# Fitting a nanobody to bacterial 8-oxo-dGTP diphosphatase

The nanobody covers a patch of bacterial 8-oxo-dGTP diphosphatase where a helix runs into a loop, with nonpolar side chains lying among glutamates. All structures and outcomes here come from computational prediction and assessment of the interface, not from measurement.

Target sequence: MKHTGTSIIFHNSKQQVLLMLRDNIPTIPYPGMWDLPGGHVEPGETPAECIAREMMEEIEINVEGCTLFRSYDFSDRTEYVFLKQAELNIEEIVLHEGEMLRWFSRSDVENTELAYGFNLVVSDFFAALNP

Starting nanobody: EVQLVESGGGLVQPGGSLTLSCAASGFTFSDYSMAWYRQAPGKKRELVAYIFSSGFTFYMKSVKGRFTISRDNAKNSVYLQMNSLRAEDTAVYYCAAVSSDTNRKYWGQGTLVTVSS

The two are predicted to dock like this:
């Protein structure tokens, strides 16, 4: 059964994107891999409401002002990907889920296999941002 | 200059109710998200409730169903209605204005809530 997911690309003035290192435990998908922050849409929730809730739950970050970048129809899910330009100081972020956060440049991402097929998504973002 | 002034703290018995208020100035209030944090003795400051500029609300699990955050943009004020208070709710409560661009927080001075028999 396909589910609906949301994720968000935070990007900064240095053209970096924020990724989250997934817990390295065998009971979850893609353990120990880098991921975009996000989560599943709950019944009665819009994708925009979902990403706002998930960011408060996971990292306590207000994502007001985010915009829909694209939706992706993967085999397992429809994924709504949002954008938010933000200058976040990782040391000040309260992290409730995942192992760590890190800013990645375009070249960093090109050298990293991301969870859930997100290499395509982030590549599309960098192509749209600047050739 | 951003200023946030909390009021309404005090001593209350378990099961009681209390309303906290926060008056804000020095910024365009309707453009900011507002939050209540608390810090119990020997503990880290923690989020309690959050109200987005849109009016959407978020509560930590420990207070959901007991506390209600609200805002009045005409009065540049945010409120926390606290019901069914428990001893573990004893803390200094802080009002915060939150920048969505950087997650920077501007803090009030705090108001003490003590829940005791």
């Amino acid at each position: 059964m396909k589910h609906t997911g949301t994720s968000i690309i935070f990007h900064n003035s240095k053209q970096q994107v924020l990724l989250m290192l997934r817990d390295n435990i065998p009971t979850i998908p893609y353990p120990g891999m880098w991921d975009l922050p996000g989560g599943h849409v709950e019944p009665g929730e819009t994708p925009a409401e979902c990403i706002a809730r998930e960011m408060m739950e996971e990292i306590e970050i207000n994502v007001e002002g985010c915009t829909l970048f694209r939706s992706y129809d993967f085999s397992d899910r429809t994924e709504y990907v949002f954008l938010k330009q933000a200058e976040l100081n990782i040391e000040e972020i309260v992290l409730h889920e995942g192992e760590m956060l890190r800013w990645f440049s375009r070249s960093d991402v090109e050298n990293t296999e991301l969870a859930y097929g997100f290499n395509l998504v982030v590549s599309d973002f960098f192509a749209a941002l600047n050739p | 200059e951003v200023q946030l002034v909390e009021s309404g703290g005090g001593l209350v018995q378990p099961g009681g109710s209390l309303t906290l208020s926060c008056a804000a100035s020095g910024f365009t209030f309707s453009d900011y998200s507002m939050a209540w944090y608390r810090q119990a003795p020997g503990k880290k400051r923690e989020l309690v409730a959050y109200i987005f500029s849109s009016g959407f609300t978020f509560y930590m699990k420990s207070v959901k169903g007991r506390f209600t955050i609200s805002r009045d943009n005409a009065k540049n004020s945010v409120y926390l209605q606290m019901n069914s208070l428990r001893a573990e709710d004893t803390a200094v409560y802080y009002c915060a204005a939150v920048s969505s661009d950087t997650n920077r927080k501007y803090w009030g001075q705090g108001t003490l809530v003590t829940v005791s028999s």

Numbering is sequential along each chain, and residues belong to the binder unless labelled as the target's. At the start, Tyr50, Phe52 and Phe58 of CDR2 gather around target Met56, while Ser33, Ser53 and Ser54 hydrogen-bond to target Glu64. Each mutant is made from the best design so far, called the template.

## 1. Phe52Thr/Ser100Leu

What happens with Phe52Thr in CDR2 and Ser100Leu in CDR3?

Result: The mutant is predicted to bind worse than the template. Phe52 rests against target Ala52, Met56, Asn62 and Glu64, whereas threonine only grazes the last two, and Ser33 and the Ser53 backbone lose hydrogen bonds to target Glu64. Leu100 gains packing against target Asn62, which probably cannot make up for the missing ring.

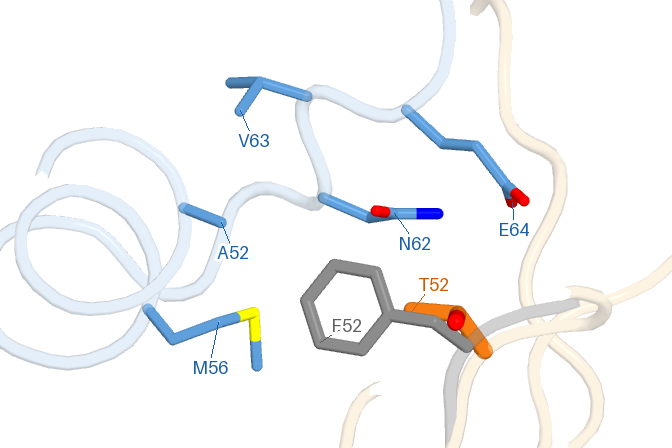
Phe52Thr beside target Ala52, Met56, Asn62 and Glu64, with the old side chain gray, the new one orange and target residues blue. Each close-up shows one of several predicted models, with close polar atoms joined by dashes; a bond that most other predictions lack is treated as absent in the text.

## 2. Ser100Ala

How does Ser100Ala fare alone?

Result: Predicted affinity is about the same, and the template stays. Serine only brushes target Asn62, Glu64 and Lys84. Alanine settles against target Glu64 and makes a backbone hydrogen bond to target Lys84, but these closer contacts bring no clear gain.

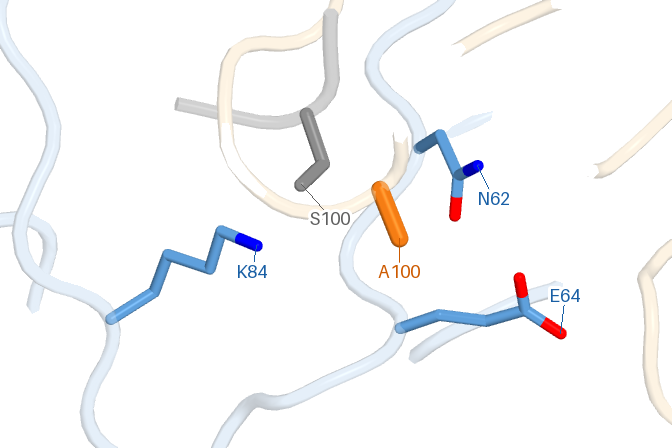
Ser100Ala with target Asn62, Glu64 and Lys84.

## 3. Tyr50Leu/Ser100Ala

What if Tyr50Leu in CDR2 accompanies Ser100Ala?

Result: This pair scores below the template. Leucine keeps tyrosine's contact with target Met56 but loses its packing and hydrogen bond with target Asn62, and Phe52 slips off both residues. Ala100 again bonds to target Lys84 through the backbone. Since Ser100Ala alone is neutral, losing the tyrosine is the likely cause.

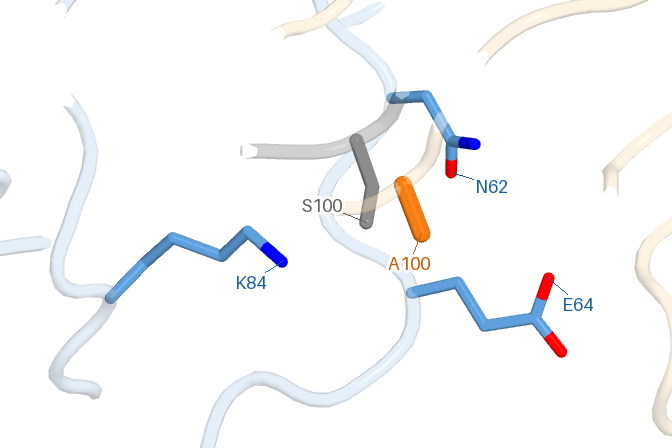
The Ser100Ala substitution of this pair, near target Asn62, Glu64 and Lys84.

## 4. Ser54Asp/Thr102Ile

What follows from Ser54Asp in CDR2 and Thr102Ile in CDR3?

Result: The mutant is expected to be a far weaker binder. In the template, Ser54 makes a backbone hydrogen bond to target Glu64, and Thr102 skims target Glu87 and Leu88. The mutant cannot be placed reliably on the target, so its contacts are unknown. Repulsion between aspartate and target Glu64 is plausible, though neither substitution is isolated.

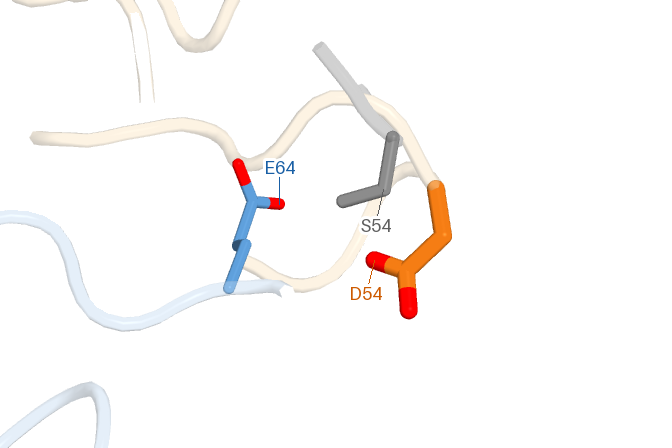
Ser54Asp with target Glu64.

## 5. Ser33Thr/Tyr50Trp/Ser53Ile

How does Ser33Thr in CDR1 combine with Tyr50Trp and Ser53Ile in CDR2?

Result: Predicted binding is essentially unchanged, so the template is kept. Tryptophan gives up tyrosine's hold on target Asn62 and lies along target Arg53, Met56 and Glu57, while Phe58 loses its packing. Thr33 still bonds to target Asn62, but of the bonds from positions 33 and 53 to target Glu64, only Ile53's backbone bond survives. Framework Tyr37 gains a bond to target Glu60, and the changes appear to cancel.

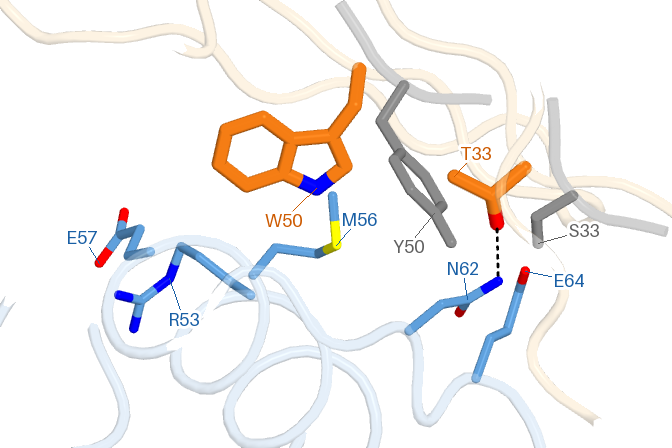
Tyr50Trp and Ser33Thr with target Arg53, Met56, Glu57, Asn62 and Glu64.

## 6. Ser33Gly/Arg104Lys

What is the effect of Ser33Gly together with Arg104Lys in CDR3?

Result: The pair is predicted to boost binding, and this mutant becomes the template. Glycine loses serine's hydrogen bonds to target Asn62 and Glu64, keeping only a glancing contact with the asparagine. Neither arginine nor lysine at 104 touches the target consistently. The contacts do not explain the gain.

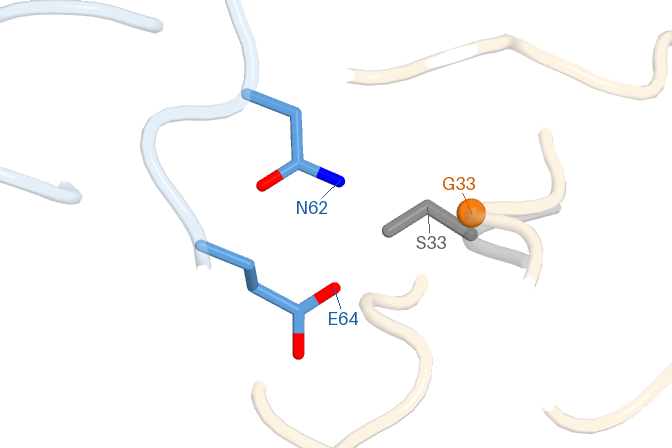
Ser33Gly with target Asn62 and Glu64.

## 7. Thr57Pro/Thr102Ser

How does the design respond to Thr57Pro in CDR2 and Thr102Ser in CDR3?

Result: Predicted affinity is lower. Position 57 has no lasting target contact before or after, while Ser102 loses threonine's faint touch on target Glu87 and Leu88. Hydrogen bonds from Ser54 to target Glu64 and between the backbones of Asp101 and target Glu87 disappear, although Asn103 gains one to target Asn62. Either substitution might act by reshaping its loop.

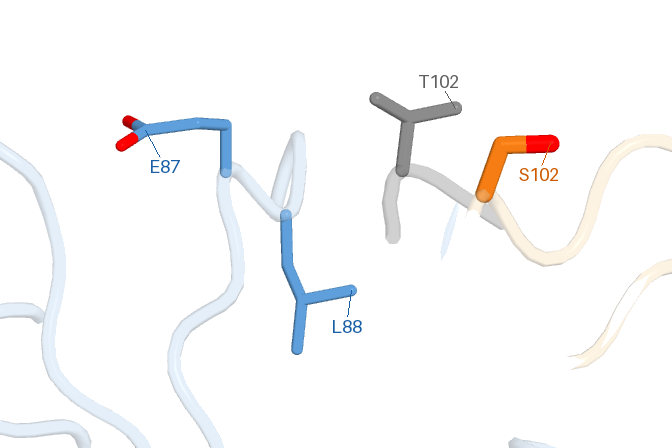
Thr102Ser with target Glu87 and Leu88.

## 8. Phe56Tyr

What does Phe56Tyr in CDR2 do?

Result: This mutant is predicted to bind better and takes over as the template. Both rings lie against target Ala52, so no new contact accounts for the difference. The hydroxyl may suit the polar surroundings of target Glu49 and Arg53.

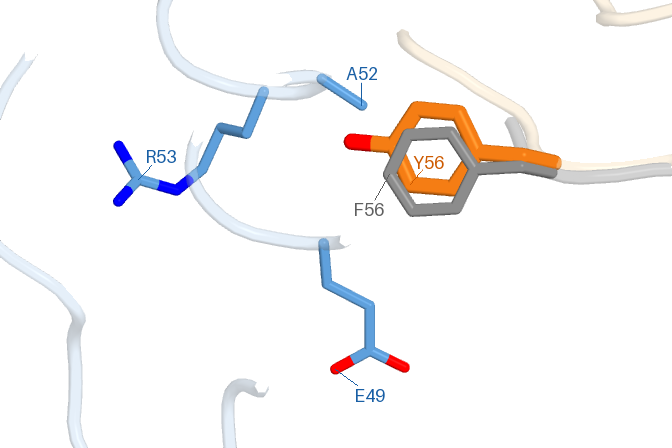
Phe56Tyr with target Glu49, Ala52 and Arg53.

## 9. Phe52Leu/Tyr56Leu/Thr102Ile

What happens when Phe52Leu, Tyr56Leu and Thr102Ile arrive together?

Result: The mutant scores far below the template. Leu52 retains target Glu64 but loses the ring's contacts with target Ala52, Met56 and Asn62. Tyr50 also lets go of target Asn62, and Phe58 of target Met56. Leu56 adds target Arg53 to its contacts, and Ile102 meets target Ile61 and Leu88. A disrupted aromatic cluster may contribute, but no single substitution can be blamed.

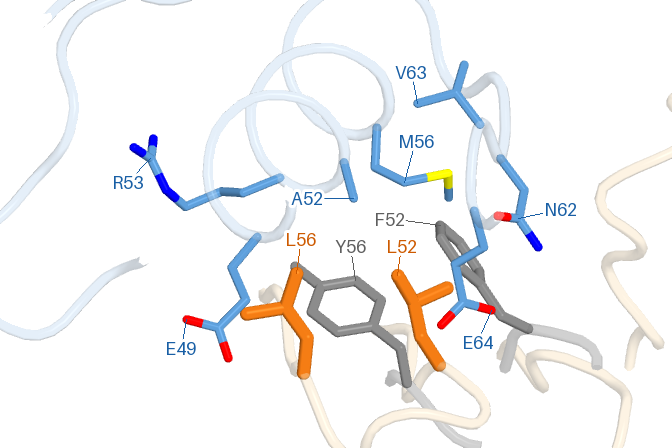
Phe52Leu and Tyr56Leu with target Ala52, Arg53, Met56, Asn62 and Glu64.

## 10. Tyr56Leu

How does Tyr56Leu behave on its own?

Result: Predicted affinity is much lower. Leucine contacts target Glu49 in place of Ala52, and Asp101 loses its backbone bond with target Glu87. A short, branched side chain seems to fit this helix surface poorly, which could also explain much of mutant 9's decline.

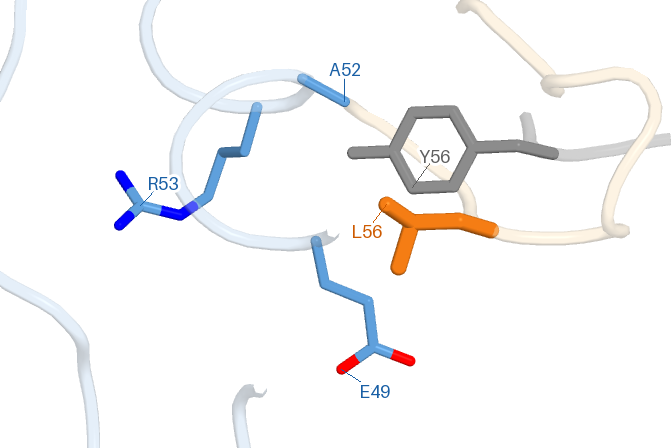
Tyr56Leu with target Glu49, Ala52 and Arg53.

## 11. Ser54Gln

What comes of Ser54Gln?

Result: The substitution is predicted to diminish binding sharply. The backbone hydrogen bond to target Glu64 remains, but the one from serine's hydroxyl is gone. Glutamine can donate hydrogen bonds too, yet is probably too long to do so here. Together with mutant 4, this suggests a position suited to a small donor.

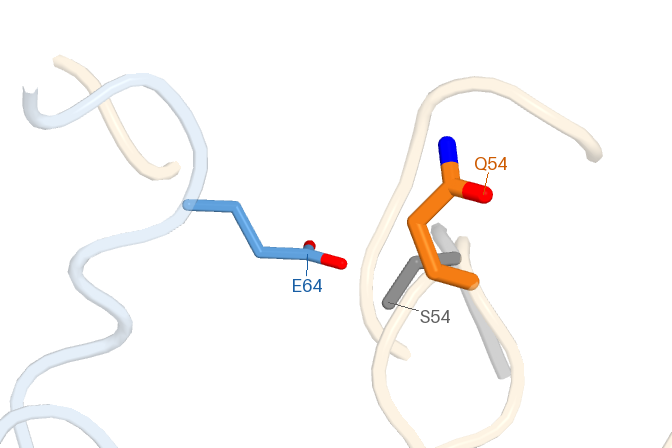
Ser54Gln with target Glu64.

## 12. Ser100Ala/Asn103Gln

Where do Ser100Ala and Asn103Gln, both in CDR3, leave the design?

Result: It scores about level with the template, which stays. Ala100 turns serine's light touches into packing against target Asn62 and Glu64 and a backbone bond to target Lys84. Gln103 keeps asparagine's contact with target Ile61 and adds a hydrogen bond to the backbone of target Asn62. Losing the bond between Asp101 and target Glu87 may offset these additions.

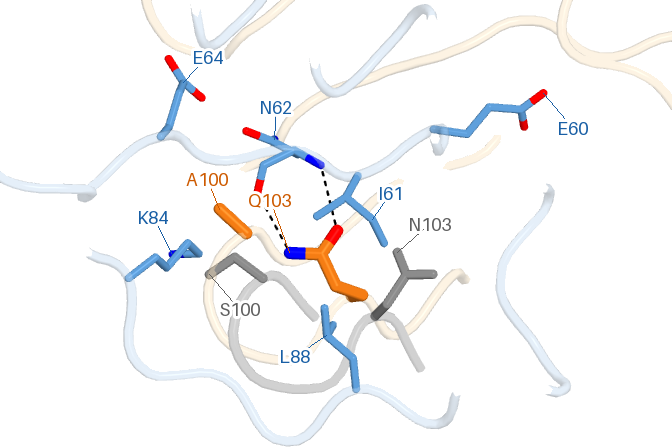
Asn103Gln and Ser100Ala with target Ile61, Asn62, Glu64 and Lys84.

## 13. Tyr56Met/Ser100Ala/Asn103Gln

What if Tyr56Met joins Ser100Ala and Asn103Gln?

Result: The mutant is expected to be a stronger binder, and all three substitutions enter the template. Ala100 and Gln103 make the same contacts as in mutant 12, which differs only at position 56, so methionine makes the difference in this background. Where the template's tyrosine rests on target Ala52, methionine spans target Glu49, Ala52 and Arg53. Its flexible, unbranched chain probably follows the helix more closely than a ring or leucine can.

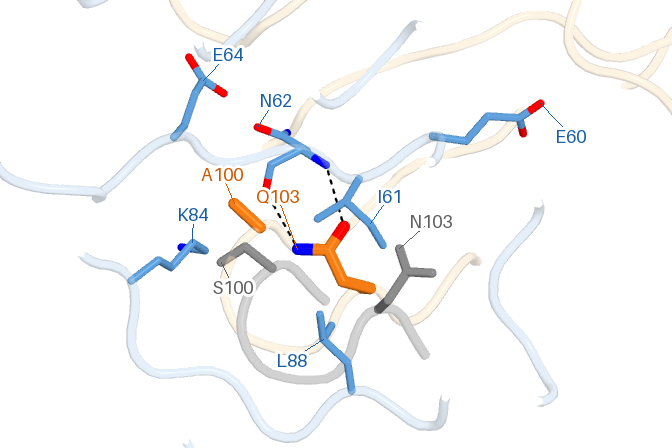
The Asn103Gln and Ser100Ala substitutions of this mutant, near target Ile61, Asn62, Glu64 and Lys84.

## 14. Met56Arg

How does Met56Arg in the binder compare?

Result: It is predicted to bind far worse. Arginine forms a salt bridge with target Glu49 but gives up methionine's packing against target Ala52 and Arg53, and Ala100 loses its packing too. The charge pair apparently cannot replace a nonpolar fit, and target Arg53 may repel the new positive charge.

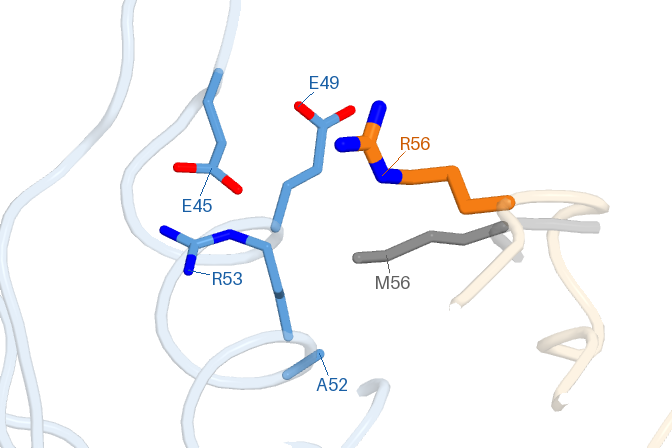
Binder Met56Arg with target Glu45, Glu49, Ala52 and Arg53.

## 15. Tyr50Gln/Val98Thr

What do Tyr50Gln in CDR2 and Val98Thr in CDR3 do together?

Result: Predicted affinity is far lower. Glutamine still touches target Met56 but loses tyrosine's packing and hydrogen bond with target Asn62, while Thr98 bonds to that asparagine, which valine only grazes. The binder shifts, with framework Arg45 forming a salt bridge to target Glu60 and Phe58 leaving target Met56. Loss of the ring would fit mutants 3 and 5, though Val98Thr may contribute.

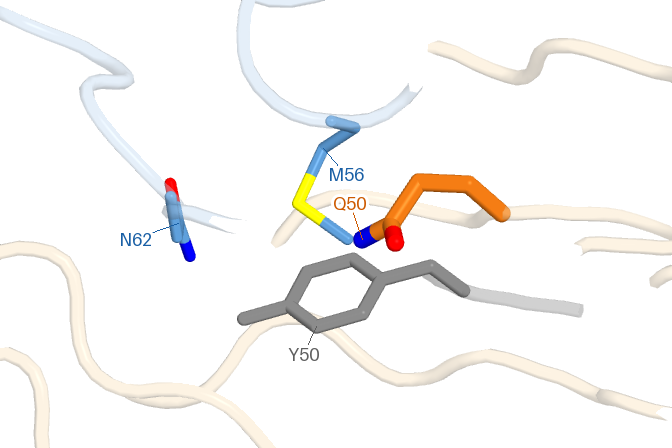
Tyr50Gln with target Met56 and Asn62.

## What this target wants from a binder

The best design is mutant 13, carrying Ser33Gly/Phe56Met/Ser100Ala/Asn103Gln/Arg104Lys relative to the starting nanobody, and it is predicted to bind far better than that start.

Final sequence: EVQLVESGGGLVQPGGSLTLSCAASGFTFSDYGMAWYRQAPGKKRELVAYIFSSGMTFYMKSVKGRFTISRDNAKNSVYLQMNSLRAEDTAVYYCAAVSADTQKKYWGQGTLVTVSS

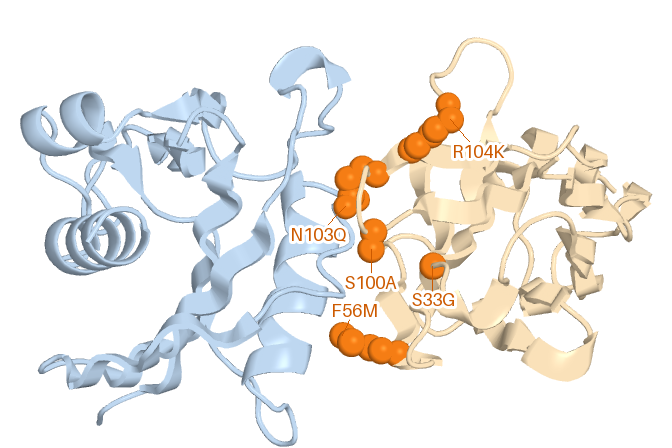
The whole final complex, with the target pale blue, the binder pale orange and side chains that differ from the start as orange spheres.

The predictions favor an aromatic core of Tyr50, Phe52 and Phe58 around target Met56, with the first two also covering target Asn62. Tryptophan at 50 is tolerated in one combination. Beside this core, they favor a small hydrogen-bond donor at 54, joining Ser53 at target Glu64. Binder position 56 does best lying across target Ala52 and its neighbors, with methionine preferred, then tyrosine.

Ala100 and Gln103 add contacts around target Asn62 but are neutral as a pair, and Gly33 and Lys104 are supported only together. The predictions argue against leucine or arginine at 56 and glutamine at 54. On the evidence of combined substitutions, they also disfavor aspartate at 54 and removing the ring at 50 or 52.